A lone tryptophan sits among the loops of this binding site, in a surface made largely of aliphatic and small polar residues, with a glutamate and a lysine supplying charge. The target is a PD(D/E)XK endonuclease domain-containing protein from Kyanoviridae, and the binder is an 89-residue minibinder that faces it with two helices.

Target sequence: MKPHRLRGIASEKAFEAQYYELIDDEKYSLVLPTLDTGWDFMIASTGIKIQVKRHSPCDKKYNPFNLDLRRKRNNGTGNYTGTEFDYLAIHDTDAGEFIITHVSNLMKGGKMKQSVGIRSLKNEGFKILCGV

Starting binder sequence: SALEELLARAQKHERELPIFIQQSKDFIPKLKRLIREVEAKPKTGANRDRLAYLKAWLAFTKHHLRVMQKGLVNTKQLIIDTKAAIAAQ

Backbone model:
Amino acid sequence: MKPHRLRGIASEKAFEAQYYELIDDEKYSLVLPTLDTGWDFMIASTGIKIQVKRHSPCDKKYNPFNLDLRRKRNNGTGNYTGTEFDYLAIHDTDAGEFIITHVSNLMKGGKMKQSVGIRSLKNEGFKILCGV
Amino acid sequence: SALEELLARAQKHERELPIFIQQSKDFIPKLKRLIREVEAKPKTGANRDRLAYLKAWLAFTKHHLRVMQKGLVNTKQLIIDTKAAIAAQ
Repeated sequence: MKPHRLRGIASEKAFEAQYYELIDDEKYSLVLPTLDTGWDFMIASTGIKIQVKRHSPCDKKYNPFNLDLRRKRNNGTGNYTGTEFDYLAIHDTDAGEFIITHVSNLMKGGKMKQSVGIRSLKNEGFKILCGV
Repeated sequence: SALEELLARAQKHERELPIFIQQSKDFIPKLKRLIREVEAKPKTGANRDRLAYLKAWLAFTKHHLRVMQKGLVNTKQLIIDTKAAIAAQ
């Protein structure tokens, strides 16, 4: 297994652990996808979809707080349309924290940005995920 | 309005969740077949590791099937409650 896949899996597990530490309600249980769907978790009762992205500013040579939002696939890189998930959960591995932001904060002119400065994003916190 | 947007999302989820449920239901017998195939092989370290992986995957799939089935019940209640809230405006 490639090292970057292992680190991505570690961030997904960290999200799930922290989510259940803060949201102790069976109603808001997380579902993981069977197929590649463009989200990592879905809240079973509401259908809110969450994509997790790992970001390690200390690993970046240039623009350490710029997160690449492009969709990585087996045969290349594409763009999210903004319909695949509702929230992005950014694992800032240097800070050991998650930035939870609505997909609308990632859009410009009706299109998903290819990258974003994580310091400029509104962190809505984990509890927003249950605030339907 | 915010309530009408919530209702629309819940209704979309009510339509989509049964598809995810059926996908899990269809995958369970495939996993059970793979487990039987590995159980028929010599008990090498690699075959034991693969068997443990497949059994964990089956348990994981069964768990998420149950979560989704309960989620569908909760989604239907959310729709009822949201419609009532709209009517009370």

All structures and binding outcomes here are computed predictions, not measurements. Each variant is made from the best design so far and compared with it, and mutations always refer to the binder.

Problem: What does the double mutation F60R/H64D, in helix 2, do to the complex?

Solution: It is predicted to stabilize the complex greatly, and both mutations are carried forward. F60 rests against target L32. R60 keeps that contact and adds a salt bridge to target E16 and a hydrogen bond to the backbone of target L30. D64 lies against target V31, as the histidine does, and also hydrogen-bonds to the backbone of target L32. Pairing with the polar backbone of this hydrophobic stretch probably helps, though neither mutation can be credited alone.

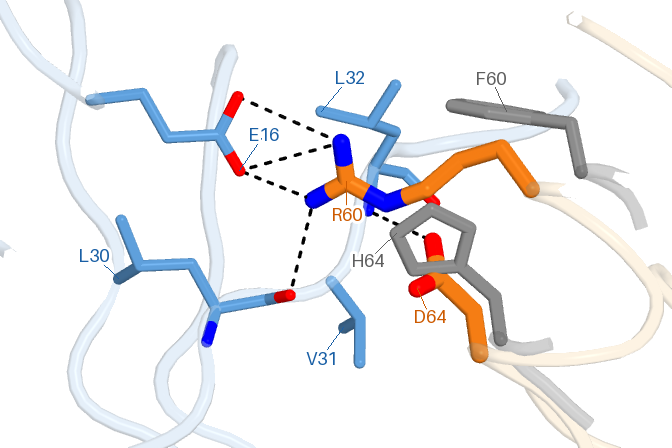
F60R/H64D beside target E16, L30, V31 and L32, with old side chains gray, new ones orange and target residues blue. Throughout, dashed lines are the polar contacts of just the one model drawn; a bond that most other predictions lack is treated as absent in the text.

Problem: How does Q23E, which adds a negative charge to helix 1, fare?

Solution: Predicted binding is unchanged, and Q23 stays. Both side chains lean on target L35, a contact that seems to depend on their similar shape more than on charge.

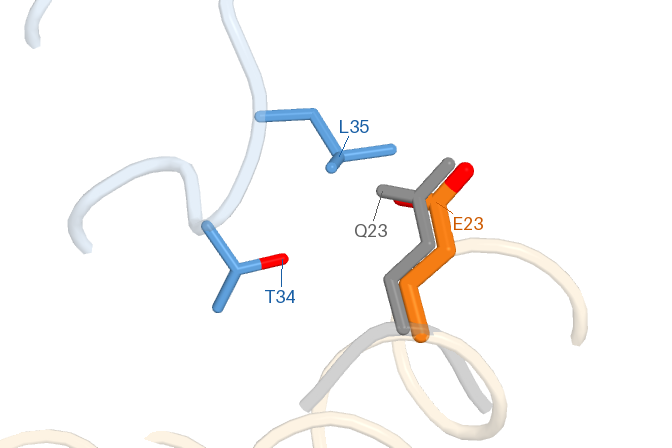
Q23E with target T34 and L35.

Problem: D64L puts a hydrophobic side chain in helix 2. What follows?

Solution: Predicted affinity falls sharply, so D64 is retained. The variant cannot be placed reliably on the target, leaving its contacts unknown. Leucine cannot reproduce the aspartate's hydrogen bond to the backbone of target L32, which is a plausible cause.

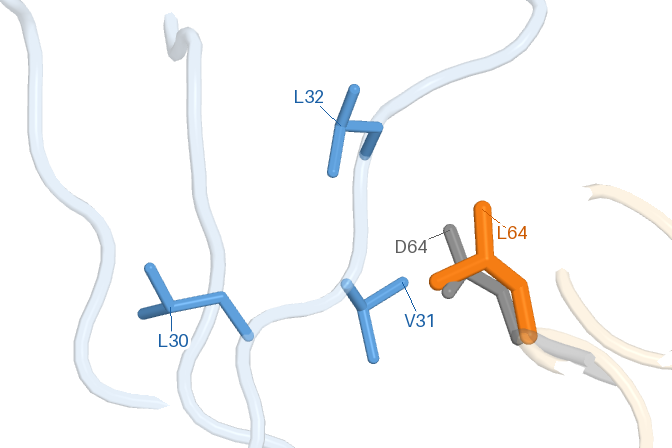
D64L with target L30, V31 and L32.

Problem: What is the effect of E16F, in helix 1?

Solution: It is predicted to destabilize the complex severely and is dropped. Binder E16 forms a salt bridge with target K49, whereas phenylalanine finds no lasting partner. Binder K12 also ceases to sit near the like charge of that lysine, but any relief apparently fails to compensate.

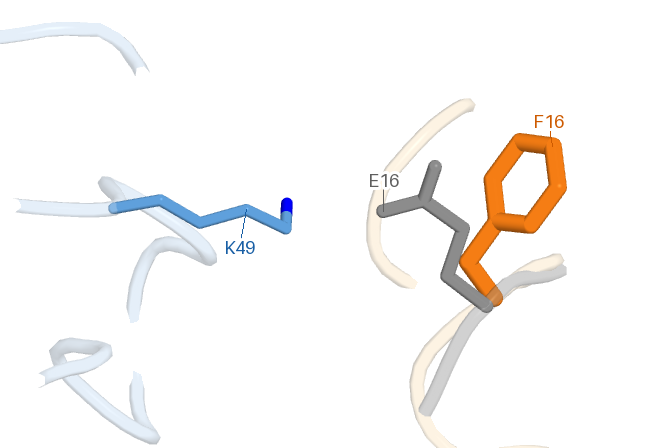
E16F with target K49.

Problem: Does the larger ring introduced by H13W, in helix 1, make a difference?

Solution: Predicted binding is about the same, and H13 stays. The histidine fits against target M42, T46 and G47 and hydrogen-bonds to the backbones of A44 and G47. Tryptophan gives up the G47 bond but adds packing against A44. Binder E16 and K12 both lose their proximity to target K49, so losing that salt bridge is not always costly; perhaps the extra packing offsets it here.

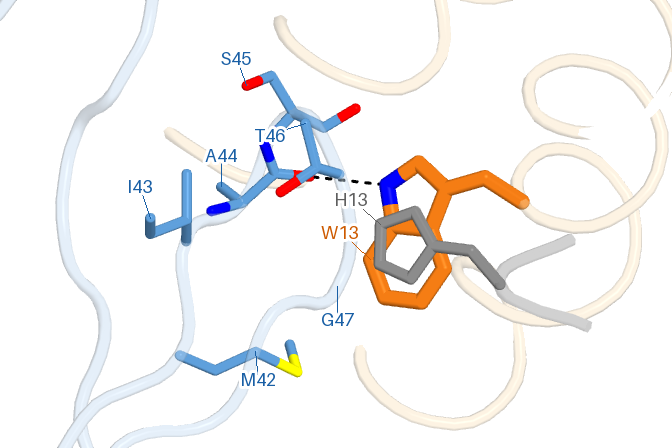
H13W with the target segment from M42 to G47.

Problem: W57R exchanges an aromatic residue in helix 2 for a charged one. What happens?

Solution: Predicted affinity rises, and R57 joins the best design so far. The tryptophan has no persistent contact with the target, while arginine lies along target L32 and hydrogen-bonds to the backbone of P33. Its long, flexible chain and hydrogen-donating tip appear to suit a loop offering both hydrocarbon and carbonyl oxygens.

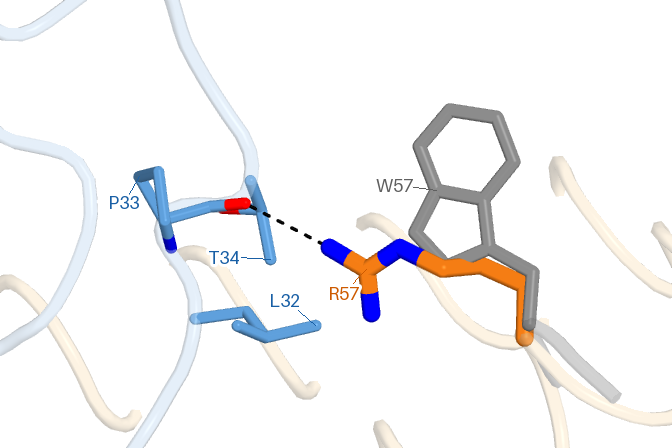
W57R with target L32, P33 and T34.

Problem: How does the complex respond to an amide in helix 1, with H13Q?

Solution: Predicted binding is greatly reduced, and the histidine is kept. Glutamine preserves the backbone hydrogen bond to target A44 and the packing against T46, but loses the contacts with M42 and G47. These losses may contribute, though contacts alone do not explain so large a drop.

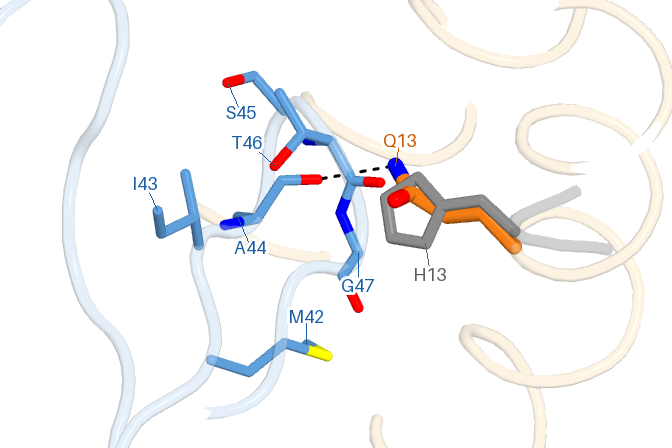
H13Q with target residues M42 through G47.

Problem: What comes of reversing a charge in helix 1 with E16R?

Solution: Predicted affinity falls, so the glutamate remains. Its salt bridge with target K49 gives way to two neighboring positive charges, which presumably repel, while binder K12 is no longer near that lysine. The contacts do not show why arginine costs less than phenylalanine.

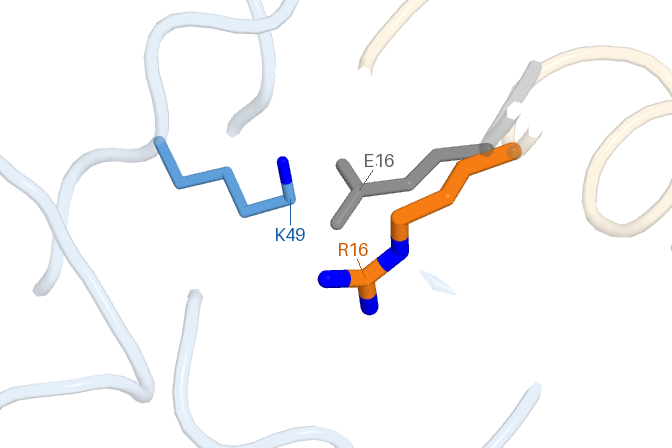
E16R with target K49.

Problem: What does R57P do in helix 2?

Solution: It is predicted to destabilize the complex, and R57 stays. Proline keeps neither the packing against target L32 nor the hydrogen bond to the P33 backbone. Lacking an amide hydrogen, it may also disturb the binder's helix.

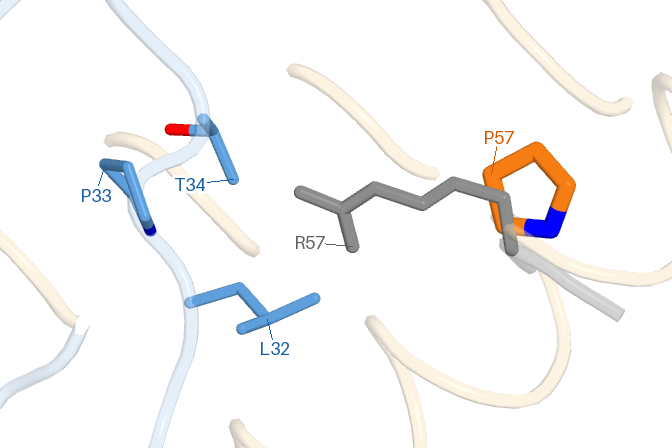
R57P with target L32, P33 and T34.

Problem: D81E lengthens an acidic side chain late in helix 2. Does it matter?

Solution: Predicted affinity holds steady, and the mutation is not adopted. Neither residue engages the target consistently, and the charge is conserved.

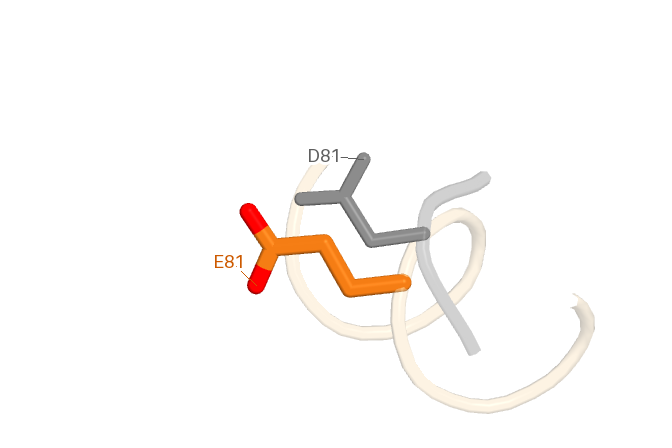
D81E, with no target residue near enough to be drawn.

Problem: How does D64Y, which brings an aromatic ring to helix 2, compare?

Solution: Predicted binding is much reduced, and D64 is kept. Tyrosine touches target V31 and L32 but lacks the aspartate's backbone hydrogen bond. Its neighbors also suffer: binder R57 loses target L32 and P33, and binder R60 loses its salt bridge to target E16. The bulky ring probably disrupts a group of contacts that work together.

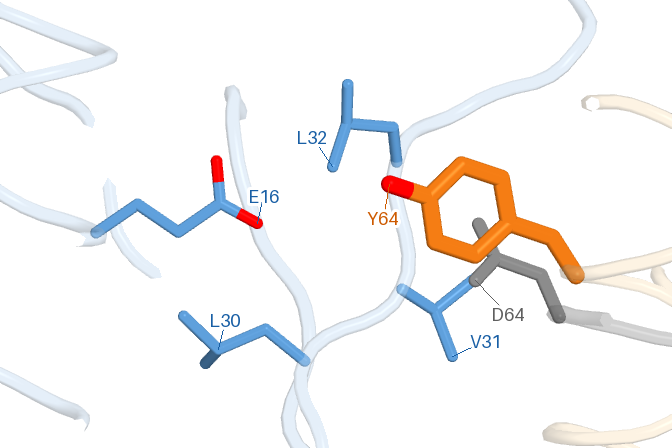
D64Y with target E16, L30, V31 and L32.

Problem: G71A adds a single methyl group to helix 2. What is the result?

Solution: Predicted binding is improved, and A71 is carried forward. Glycine only grazes target A44, whereas alanine settles against it. The methyl may fill a small gap, and replacing glycine probably steadies the helix too.

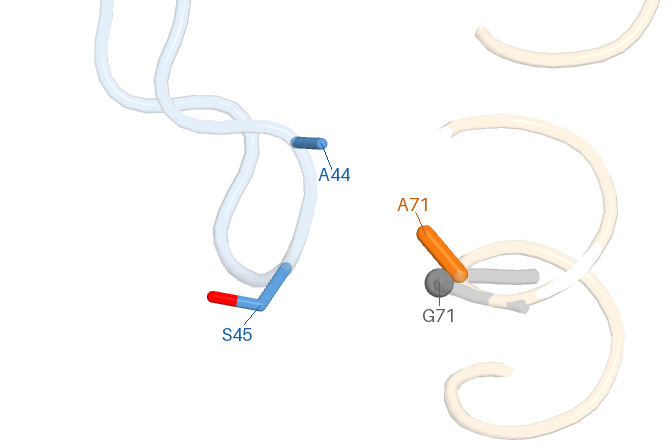
G71A with target A44 and S45.

Problem: What does the helix 1 pair E5R/S24A do?

Solution: Predicted binding is unchanged, and neither mutation is kept. Position 5 makes no stable target contact with either charge, and both serine and alanine at position 24 merely brush target T34.

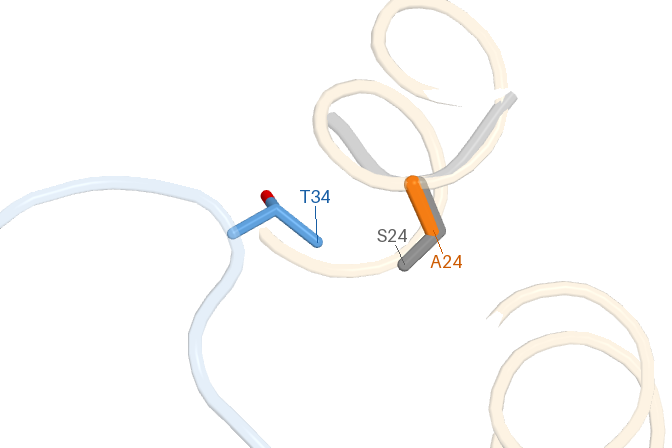
S24A with target T34.

Problem: How does H63R, in helix 2, affect the complex?

Solution: Predicted affinity stays level, so H63 remains. Histidine has no regular partner here, while arginine hydrogen-bonds to target S29 and the backbone of L30. The new bonds bring no evident gain, possibly because ordering the arginine and stripping away its water cost as much as they return.

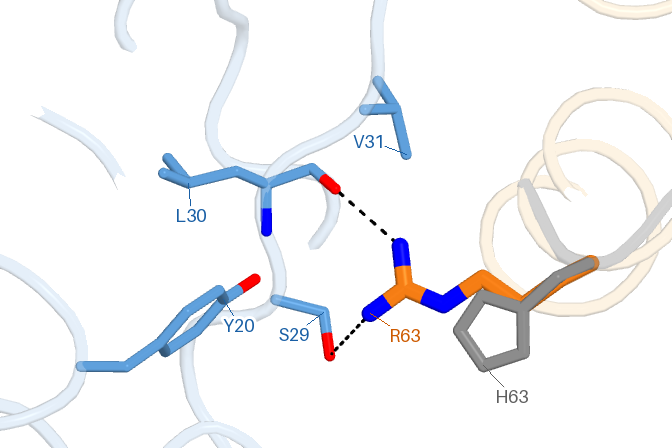
H63R with target Y20, S29, L30 and V31.

Problem: H13N/M68L alters one residue in each helix. What is the outcome?

Solution: Predicted binding is essentially unchanged, and the pair is set aside. N13 hydrogen-bonds to the backbones of target A44 and S45 and touches T46, giving up the histidine's contacts with M42 and G47. L68 meets target V31 as methionine does, and binder V67 gains contact with target S29. This variant alone cannot show whether the mutations offset each other.

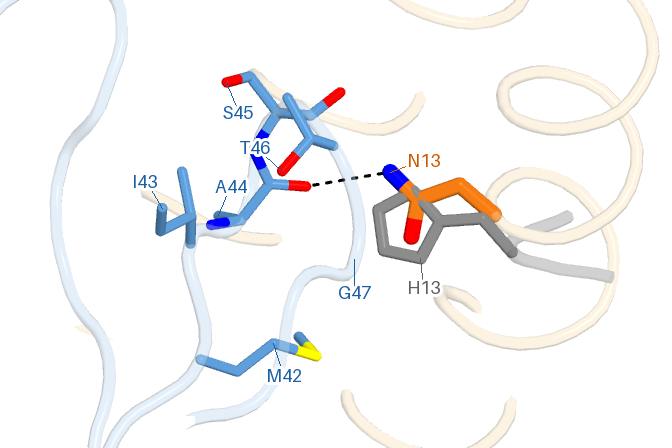
H13N, from H13N/M68L, with target M42 through G47.

Problem: What happens when A71N places a larger, polar residue in helix 2?

Solution: The predicted stability of the complex is about the same, and A71 stays. Asparagine keeps the contact with target A44 and extends to S45. Since it favors helices less than alanine does, reaching A44 may be the useful feature they share.

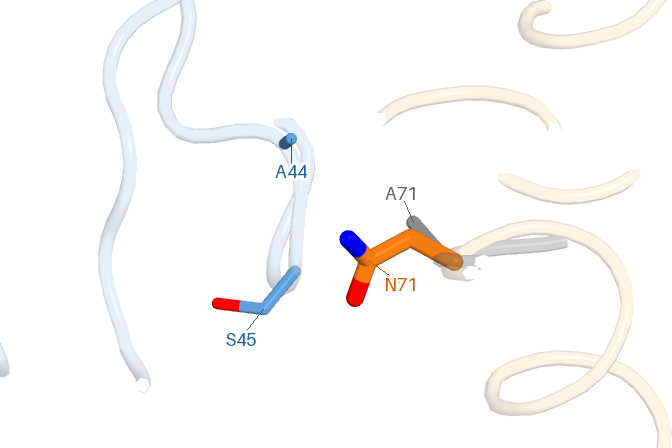
A71N with target A44 and S45.

Problem: How does H13N fare by itself?

Solution: Predicted affinity is unchanged, and H13 is retained. Asparagine keeps the backbone bond to target A44 and the packing against T46 and G47, but loses the M42 contact and the G47 bond. Those two therefore seem dispensable. Glutamine's much poorer result may reflect an awkward fit of its longer amide side chain.

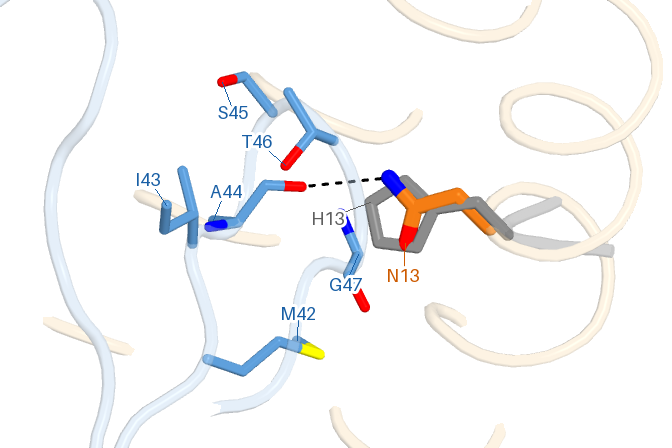
H13N with target M42 through G47.

Problem: And what does M68L do by itself?

Solution: Predicted binding is unchanged, and M68 stays. Both side chains rest on target V31, suggesting that either hydrophobic shape serves.

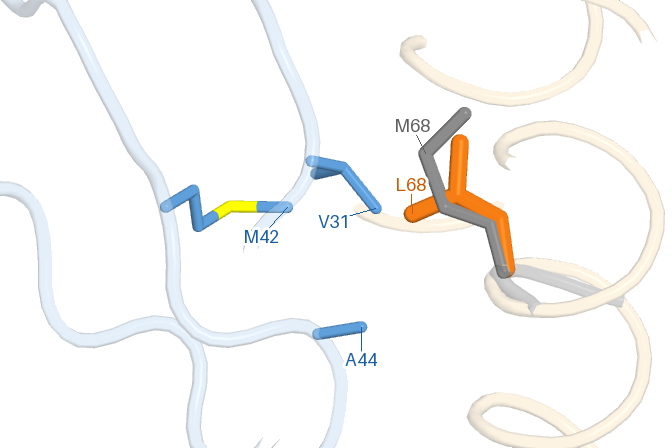
M68L with target V31, M42 and A44.

Problem: With R57 and A71 now in the binder, what does D64L do?

Solution: It is predicted to destabilize the complex greatly and is again discarded. Leucine loses the aspartate's contacts with target V31 and L32 and only skims S29 and L30 as the binder shifts. Binder R60 now pairs with target Y20 and D25, and binder H63 with target S29, while binder F20, Q23 and F27 lose target K49, L35 and T34, respectively. This suggests that D64 helps position the whole interface.

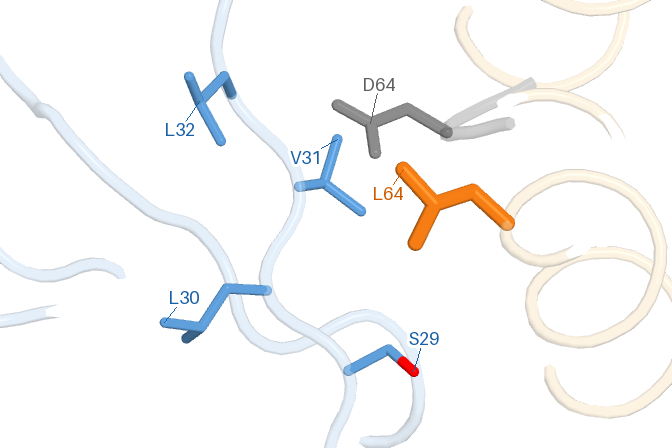
D64L with target S29, L30, V31 and L32.

The best design overall carries W57R/F60R/H64D/G71A. Its predicted binding is greatly improved over the start, and its interface is modelled with confidence.

Its sequence: SALEELLARAQKHERELPIFIQQSKDFIPKLKRLIREVEAKPKTGANRDRLAYLKARLARTKHDLRVMQKALVNTKQLIIDTKAAIAAQ

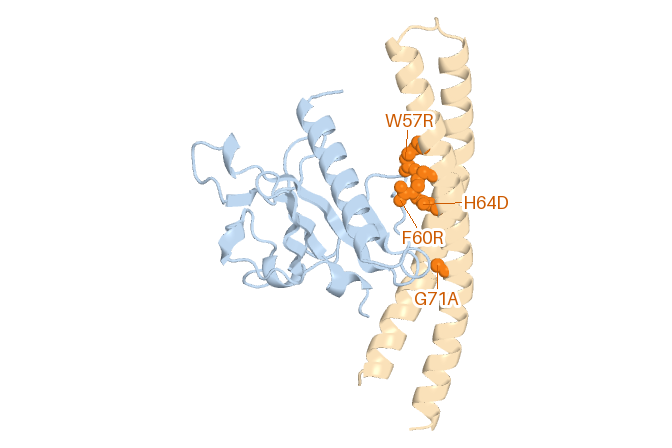
The whole final complex, with the target pale blue, the binder pale orange and side chains that differ from the start as orange spheres.

The predictions favor a binder that both covers the target's L30 to P33 loop and hydrogen-bonds to its backbone. On helix 2, that means aspartate at 64, arginine at 57 and, although it is never tested alone, arginine at 60 reaching target E16. Hydrophobic residues cover target V31, with valine at 67 and methionine or leucine at 68, while alanine or asparagine at 71 reaches target A44.

On helix 1, the predictions favor glutamate at 16 opposite target K49, and histidine, asparagine or tryptophan at 13 beside the target's A44 backbone. Binder F20 lies against target W39, M42 and K49, and binder F27 against target T34, though neither is varied. Position 23 accepts glutamine or glutamate.

The choices predicted to weaken binding are leucine or tyrosine at 64, phenylalanine or arginine at 16, glutamine at 13, proline or tryptophan at 57, and glycine at 71.